Q: The target is protein GrpE from Candidatus Giovannonibacteria: MADDDEELIEELETEDTEMEEVDVEEAALEKIKKLKEKLKSVEREKSEYLAGWQRAKADFINARKDEEKARADFLNYAKEAILRDFLQVADSMELALKAKLPGVGEIYSQMKDIYKTYGVKQIACLGQKFNPVEHEAIAEEEVSEEDKDGVVAEEFQKGWMINDKVLRPAKVKIGVLRK

The starting minibinder is: SSDDDSDLGSLTPESVIRKISEALGIPGFMDAFRRFMRALNSASSPEDLVAALEAFFRDLEALLAAAEAQ

Modelled complex:
């Protein structure tokens, strides 16, 4: 791959002039070119993900009998890995809600309803006792009330479960009683 | 040898999330997402998971193409 900087060179050249009609057309053509190249890259990356899945399938084929359970466990692990990656979309929607972007709440609510149908739910954390299986404490705050000791005071990142398993713990701040 | 589906290799987590981000808010995204979640849930083999991801990716591409045609 000797020719790898065409994209960079074009970026440098588009910053040279501010001729309105030419700059707009060049910017549009450049964006289309970048999108097409990214689509091509996305298609190429599919085989890498699929190769990982084919390797796992080959390992799965080597067992028999108890392998129906192992096969189901592997399949569930793979489903969970896919769902865990999709949590990044939920994180983006949480950020957009905090930024008060219009329309995001309805979309996110629909997405959460679909998740719930398949057993994917948010982990309850605000006001709950800290649970190290479901919560990851990344901050602490001093509290003076004994009933706030070890209680989740703030949620920084949503945690998620599928059925009885944690896909990703919630990142939280807990209260710590000081003396 | 017929290697018809050798061109499937863009389903990294990063690439899928990027495609989803571009398609959020486009009419039809939630229907595509619902179909994907149903396919994922009913998958009984790794091949089923691959088919679900491929179908979802194709649905997202169609949504983006339709949105660009406006």
């Amino acid at each position: 791959m000797a020719d790898d900087d065409e994209e960079l060179i074009e970026e440098l050249e588009t910053e040279d002039t501010e001729m309105e009609e030419v700059d707009v057309e060049e910017a549009a053509l450049e964006k289309i070119k970048k999108l097409k190249e990214k689509l091509k890259s996305v298609e190429r990356e599919k085989s890498e993900y699929l190769a990982g899945w084919q390797r796992a399938k080959a390992d799965f084929i080597n067992a028999r009998k108890d392998e129906e359970k192992a096969r189901a466990d592997f399949l569930n692990y793979a489903k969970e890995a896919i769902l865990r990656d999709f949590l990044q979309v939920a994180d983006s929607m949480e950020l957009a809600l905090k930024a008060k972007l219009p329309g995001v709440g309805e979309i996110y609510s629909q997405m959460k309803d679909i998740y719930k149908t398949y057993g994917v739910k948010q982990i309850a954390c605000l006001g709950q006792k800290f649970n190290p299986v479901e919560h990851e404490a990344i901050a602490e705050e001093e509290v003076s009330e004994e009933d706030k000791d070890g209680v989740v005071a703030e949620e920084f990142q949503k945690g998620w479960m599928i059925n009885d398993k944690v896909l990703r713990p919630a990142k939280v701040k807990i209260g710590v009683l000081r003396k | 040898s017929s290697d018809d589906d050798s061109d499937l290799g863009s389903l990294t987590p990063e690439s899928v999330i990027r495609k989803i981000s571009e398609a959020l808010g486009i009419p039809g995204f939630m229907d595509a997402f619902r179909r994907f979640m149903r396919a994922l849930n009913s998958a009984s083999s790794p091949e089923d998971l691959v088919a679900a991801l491929e179908a979802f990716f194709r649905d997202l591409e169609a949504l983006l193409a339709a949105a660009e045609a406006q």

A: All structures and binding changes discussed here are computed predictions, not measurements.

Q: Round 1 is L8I, at a binder loop leucine with no lasting target contact. I only have budget for variants that improve binding. Does it qualify?

A: It doesn't; predicted binding is flat. Ile8 makes no stable contact either, which probably explains why. The starting design remains the reference, the best so far, on which each substitution is made.

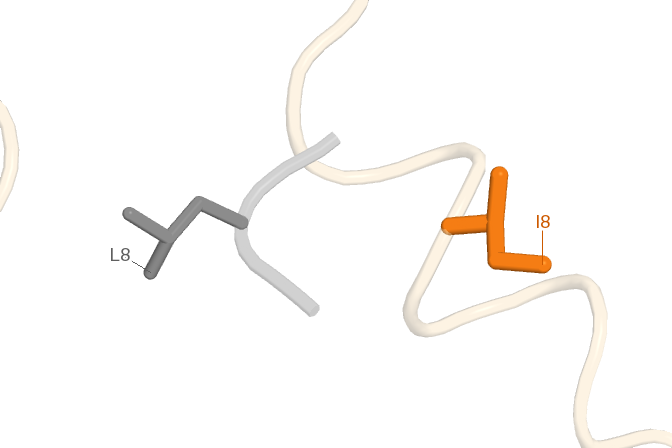
L8I is shown with the old side chain gray and the new one orange; target residues, blue in close-ups, are too distant to appear here. These views use one predicted model apiece and draw its polar contacts as dashes; the text goes by what most predictions agree on, which may be fewer bonds.

Q: The binder's Ile17, in helix 1, rests against target Gln88. Suppose I17D were introduced. What would happen to binding?

A: It would probably weaken greatly, so Ile17 stays. No reliable bound arrangement emerges. A charged carboxylate may be costly where a hydrophobic side chain was partly shielded from water.

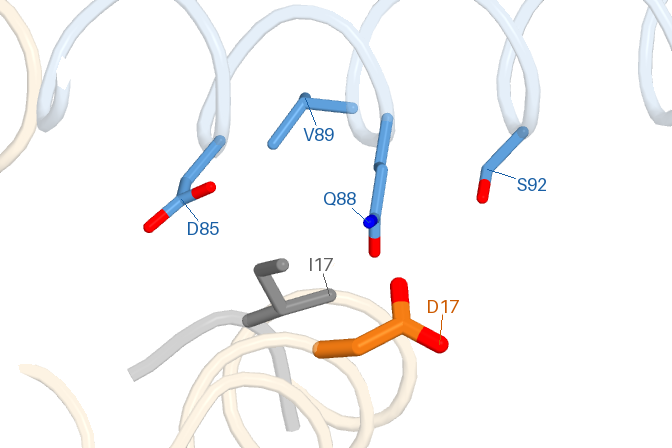
I17D is shown with target Asp85, Gln88, Val89 and Ser92.

Q: Met30, in binder helix 2, lies against target Ile107, Gln110 and Met111. Is M30D likely to be harmful?

A: Yes, it is predicted to be, and it is dropped. Asp30 only grazes target Gln110 and Ile114. Short, charged aspartate seems a poor cover for this largely hydrophobic patch.

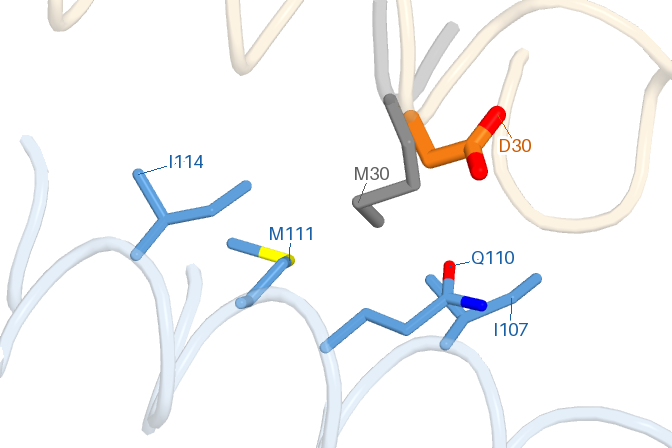
M30D is shown with target Ile107, Gln110, Met111 and Ile114.

Q: Arg38, also in binder helix 2, just brushes target Tyr118. Choose one label for R38E: beneficial, detrimental, or neutral.

A: Beneficial in the prediction, and this becomes the reference. Glu38 settles against Tyr118 and hydrogen-bonds to it. A carboxylate is a good acceptor for a tyrosine hydroxyl, which plausibly explains the gain.

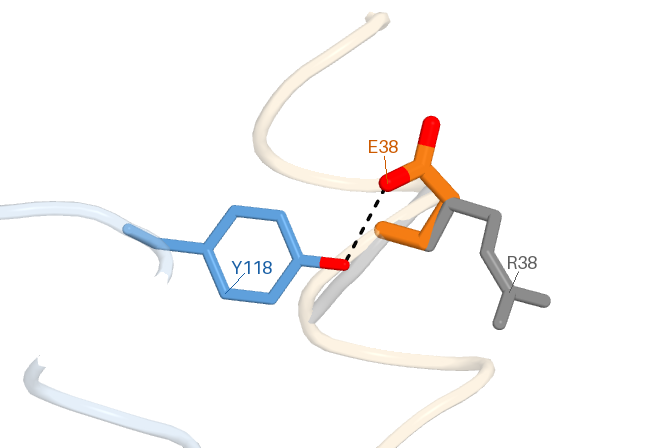
R38E is shown with target Tyr118.

Q: Round 5 is I17A+E54R. Binder Ile17 touches target Gln88, while Glu54 in binder helix 3 has no regular partner. Does the pair earn a place in my budget?

A: It doesn't; predicted binding falls sharply, and neither is kept. Ala17 hardly reaches Gln88, Arg54 finds no partner, and binder Glu38 loses its packing against target Tyr118. Reduced packing may contribute, but this round cannot separate the substitutions.

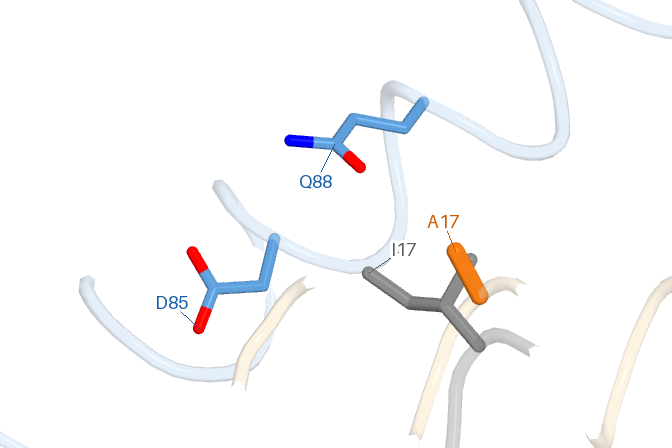
I17A is shown with target Asp85 and Gln88.

Q: Binder Ile20, in helix 1, contacts target Phe86 and Val89, and binder Phe56, in helix 3, also meets Phe86. What would happen with I20V+F56A?

A: Binding is expected to weaken, so the reference stands. Neither smaller side chain holds a target contact. Covering Phe86 probably takes hydrophobic bulk, though each substitution's share of the loss is unknown.

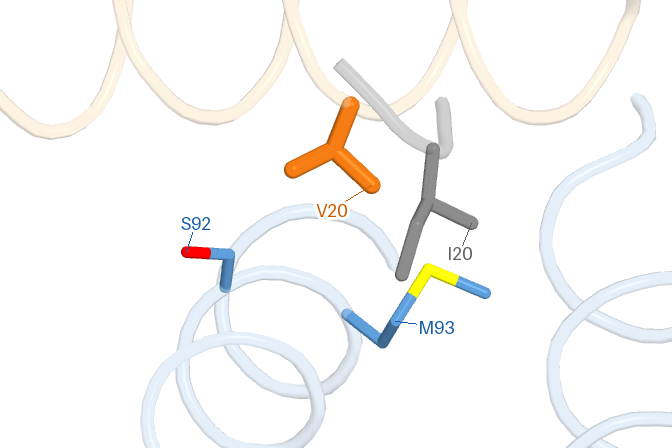
I20V is shown with target Ser92 and Met93.

Q: Is I17A alone, shortening the binder side chain beside target Gln88, likely to be harmful?

A: Yes, predicted binding is weaker, and it is set aside. Ala17 only skims target Gln88 and Ser92. The binder repositions, bringing its Leu53 and Phe57 against target Phe86, but this apparently fails to make up for isoleucine's packing.

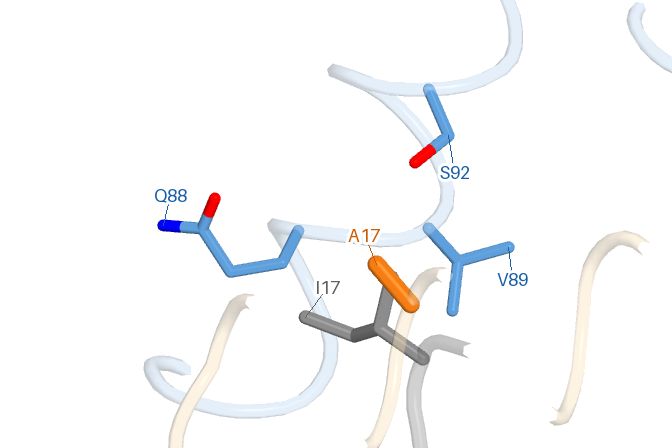
I17A is shown with target Gln88, Val89 and Ser92.

Q: Ser44, in a binder loop, makes only glancing contact with target Leu75. Is S44E beneficial, detrimental, or neutral?

A: Neutral, as modelled, so Ser44 stays. Glu44 touches Leu75 just as lightly, and its charge seems to find nothing useful nearby.

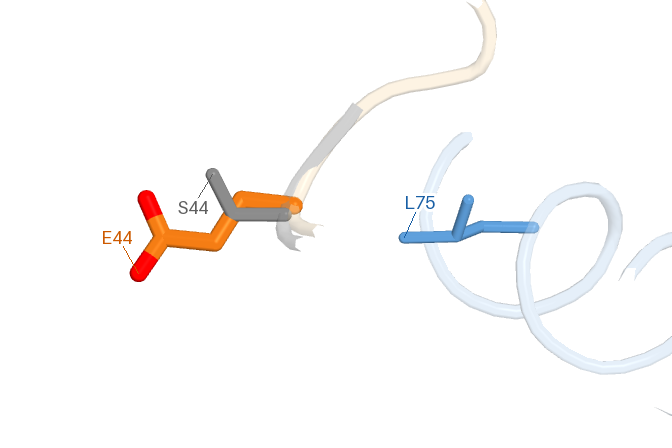
S44E is shown with target Leu75.

Q: Round 9 is E38R+A43F. Binder Glu38 leans on and hydrogen-bonds to target Tyr118, and the binder's loop residue Ala43 has a backbone hydrogen bond to target Lys79. Does this qualify as an improvement?

A: It doesn't; predicted binding drops steeply, and the pair is discarded. The complex is too uncertain to assign contacts. Restoring arginine presumably sacrifices the Tyr118 bond. Since the starting design accommodates Arg38, crowding by Phe43 may add to the damage, but A43F is not tested alone.

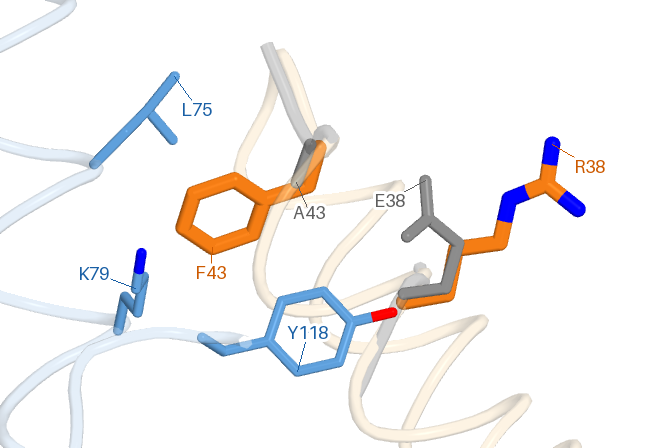
E38R+A43F is shown with target Leu75, Lys79 and Tyr118.

Q: Thr12, in the loop before binder helix 1, has no consistent target contact. Suppose T12M were introduced. What would binding do?

A: It is predicted to improve, making this the reference. Met12 reaches target Asp85 and Phe86, while the binder shifts and its Val16 leaves Phe86. Methionine's long, flexible, nonpolar side chain probably covers surface that threonine cannot reach.

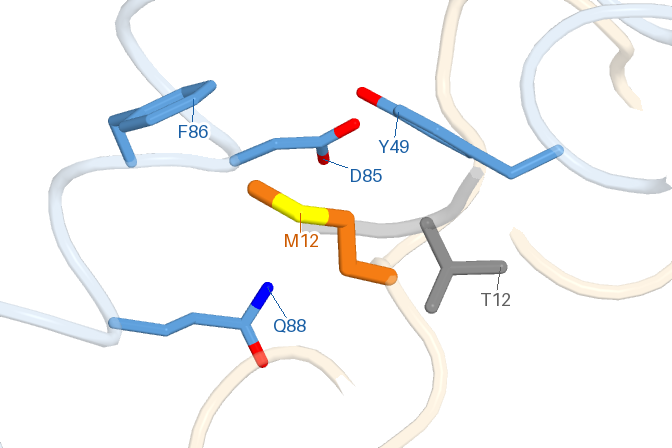
T12M is shown with target Tyr49, Asp85, Phe86 and Gln88.

Q: The binder's loop residue Asp7 has no stable partner, and its Met30 now contacts target Ile107, Gln110, Met111 and Ile114. Is D7L+M30F likely to do harm?

A: Yes, computed binding declines, and neither is carried forward. Leu7 stays unengaged, Phe30 meets the same residues as methionine, and binder Ser10 gains a hydrogen bond to target Asp85. These contacts don't explain the loss.

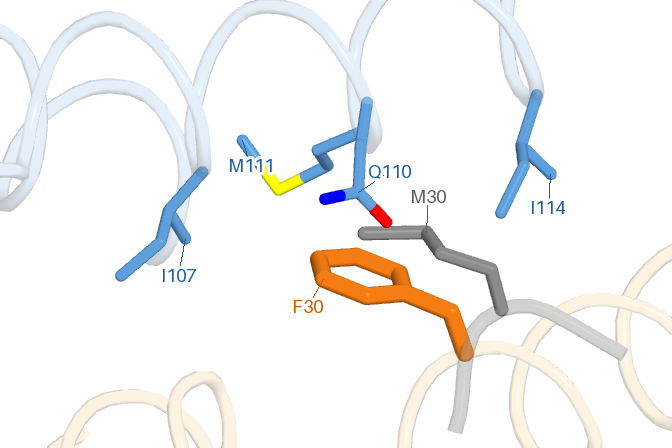
M30F is shown with target Ile107, Gln110, Met111 and Ile114.

Q: Round 12 tries I17A with Met12 present and binder Ile17 still against target Gln88. Which label applies: beneficial, detrimental, or neutral?

A: Detrimental, by prediction, so the reference holds. Ala17 keeps the Gln88 contact this time, and binder Ser10 hydrogen-bonds to target Asp85. No lost partner accounts for the result, although alanine may simply bury less surface.

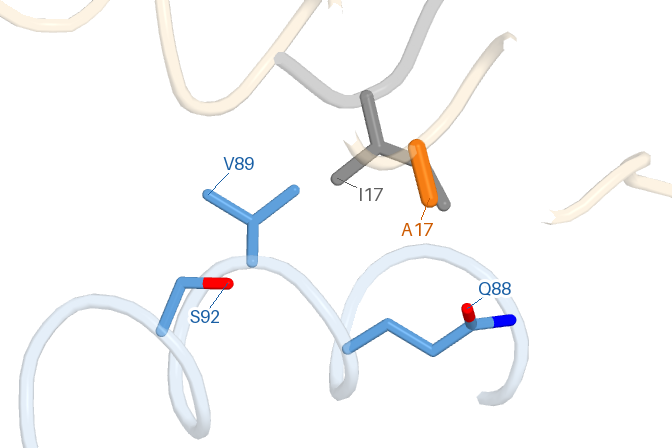
I17A is shown with target Gln88, Val89 and Ser92.

Q: In binder helix 3, Phe56 sits against target Phe86, and Glu68 has no lasting contact. Would F56R+E68L qualify for my budget?

A: It wouldn't; predicted binding is much weaker, and both are rejected. The binder cannot be placed with confidence. Putting a charge against Phe86 in place of an aromatic ring is a plausible cause, though E68L could contribute.

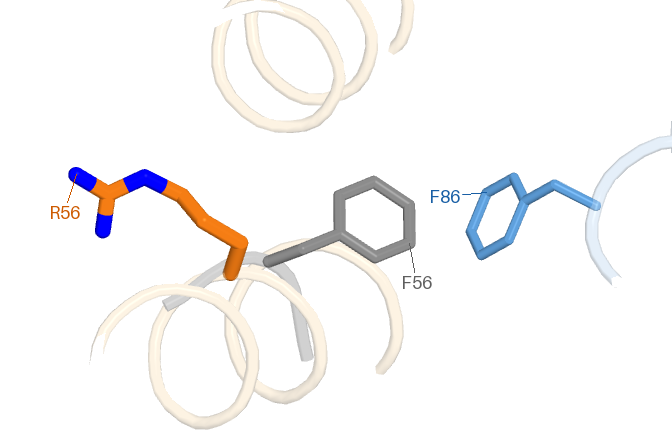
F56R is shown with target Phe86.

Q: Suppose D7F replaced the binder's unengaged loop aspartate. What would happen?

A: Binding is expected to weaken, so Asp7 stays. The binder sits differently, yet Phe7 forms no persistent target contact, leaving the cause unclear.

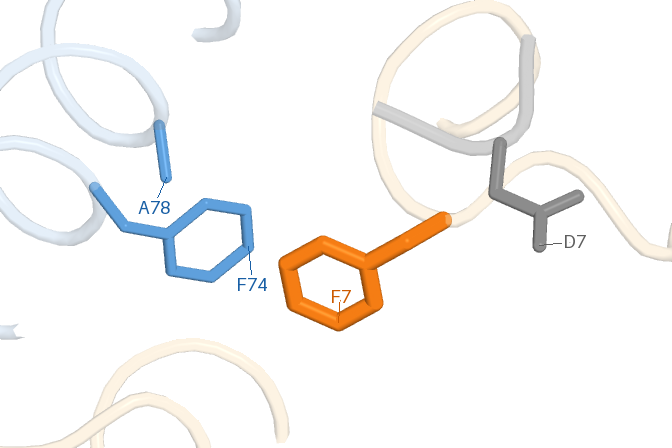
D7F is shown with target Phe74 and Ala78.

Q: In binder helix 1, Ile17 touches target Gln88, and Lys19 has no regular partner. Is I17A+K19W likely to be harmful?

A: No, it is predicted to be beneficial, and both enter the reference. Trp19 lies against target Lys38, Leu39 and Val42 and hydrogen-bonds to the backbone of target Leu35. Ala17 still meets Gln88. Elsewhere, binder Ser10 bonds to target Asp85, and binder Leu11 reaches target Tyr49 and Trp53. Binder Ala43 loses its backbone bond to target Lys79, and binder Leu49 leaves target Ile82.

Because I17A alone hurts the same reference in round 12, the credit appears to belong to K19W. Its indole offers both a broad nonpolar face and a hydrogen-bond donor.

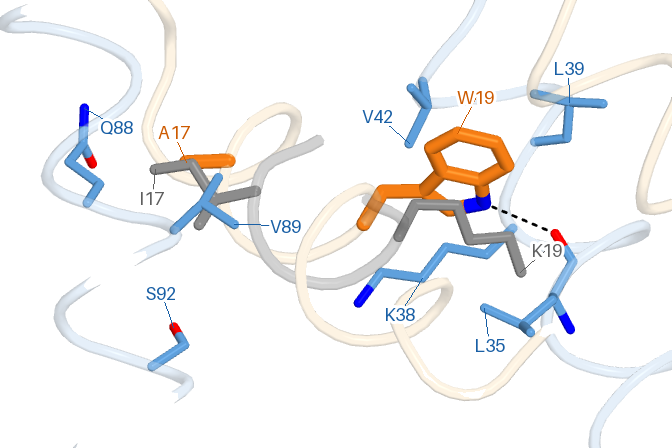
I17A+K19W is shown with target Leu35, Lys38, Leu39, Val42, Gln88, Val89 and Ser92.

Q: W19R replaces the binder tryptophan contacting target Leu35, Lys38, Leu39 and Val42. Beneficial, detrimental, or neutral?

A: Detrimental to predicted binding, so Trp19 stays. Arg19 retains only Val42. Binder Leu53, Glu61 and Leu64 also lose their packing against target Tyr49, Leu39 and Leu35, respectively. Arginine is long and can donate hydrogen bonds, so the missing ingredient is probably the ring.

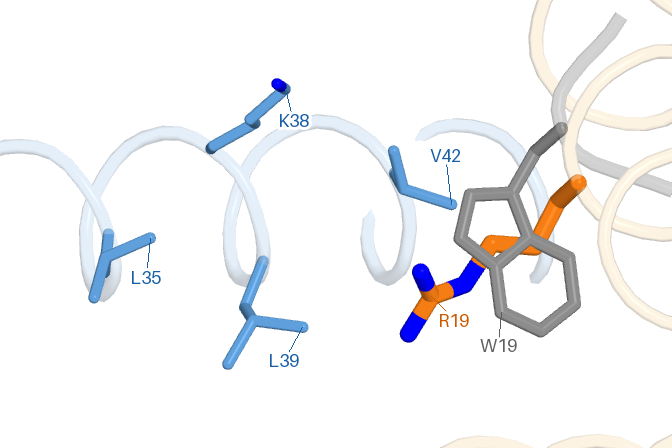
W19R is shown with target Leu35, Lys38, Leu39 and Val42.

Q: Which design is best overall?

A: The one carrying T12M+I17A+K19W+R38E, with a confidently modelled interface and far better predicted binding than the start: SSDDDSDLGSLMPESVARWISEALGIPGFMDAFRRFMEALNSASSPEDLVAALEAFFRDLEALLAAAEAQ

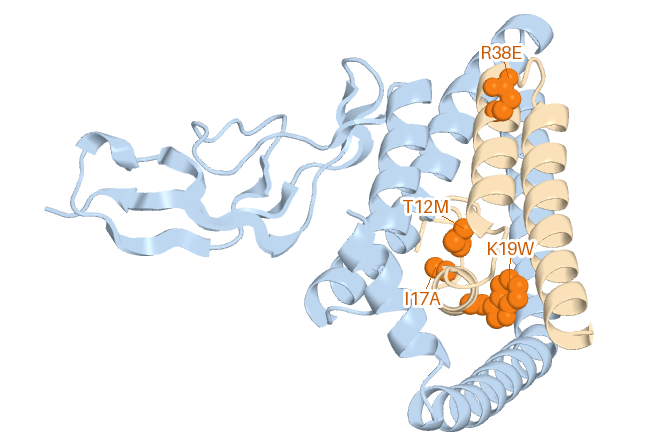
The final complex is shown with the target pale blue, the binder pale orange and the side chains of T12M+I17A+K19W+R38E as orange spheres.

Q: What does this target want from a binder?

A: The predictions favor a hydrophobic core. Binder Met12, Ile20, Phe36, Leu53 and Phe56 surround target Phe86, while binder Met30, Phe33 and Met37 cover the target helix bearing Met111 and Ile114. Of these, only positions 12 and 30 are tested singly, and both favor methionine over the polar alternative.

Around that core, they favor tryptophan at binder position 19 for the target's Leu35 to Val42 stretch, and a hydrogen-bond acceptor, glutamate, at binder position 38 for target Tyr118. Binder position 17 prefers isoleucine in every single substitution, so Ala17 is probably a passenger.

They disfavor aspartate at binder positions 17 and 30, arginine at 19, shrinking 20 and 56 together and, for unclear reasons, phenylalanine at 7. Charge at 56 and bulk at 43 also look risky, though that evidence comes only from paired substitutions.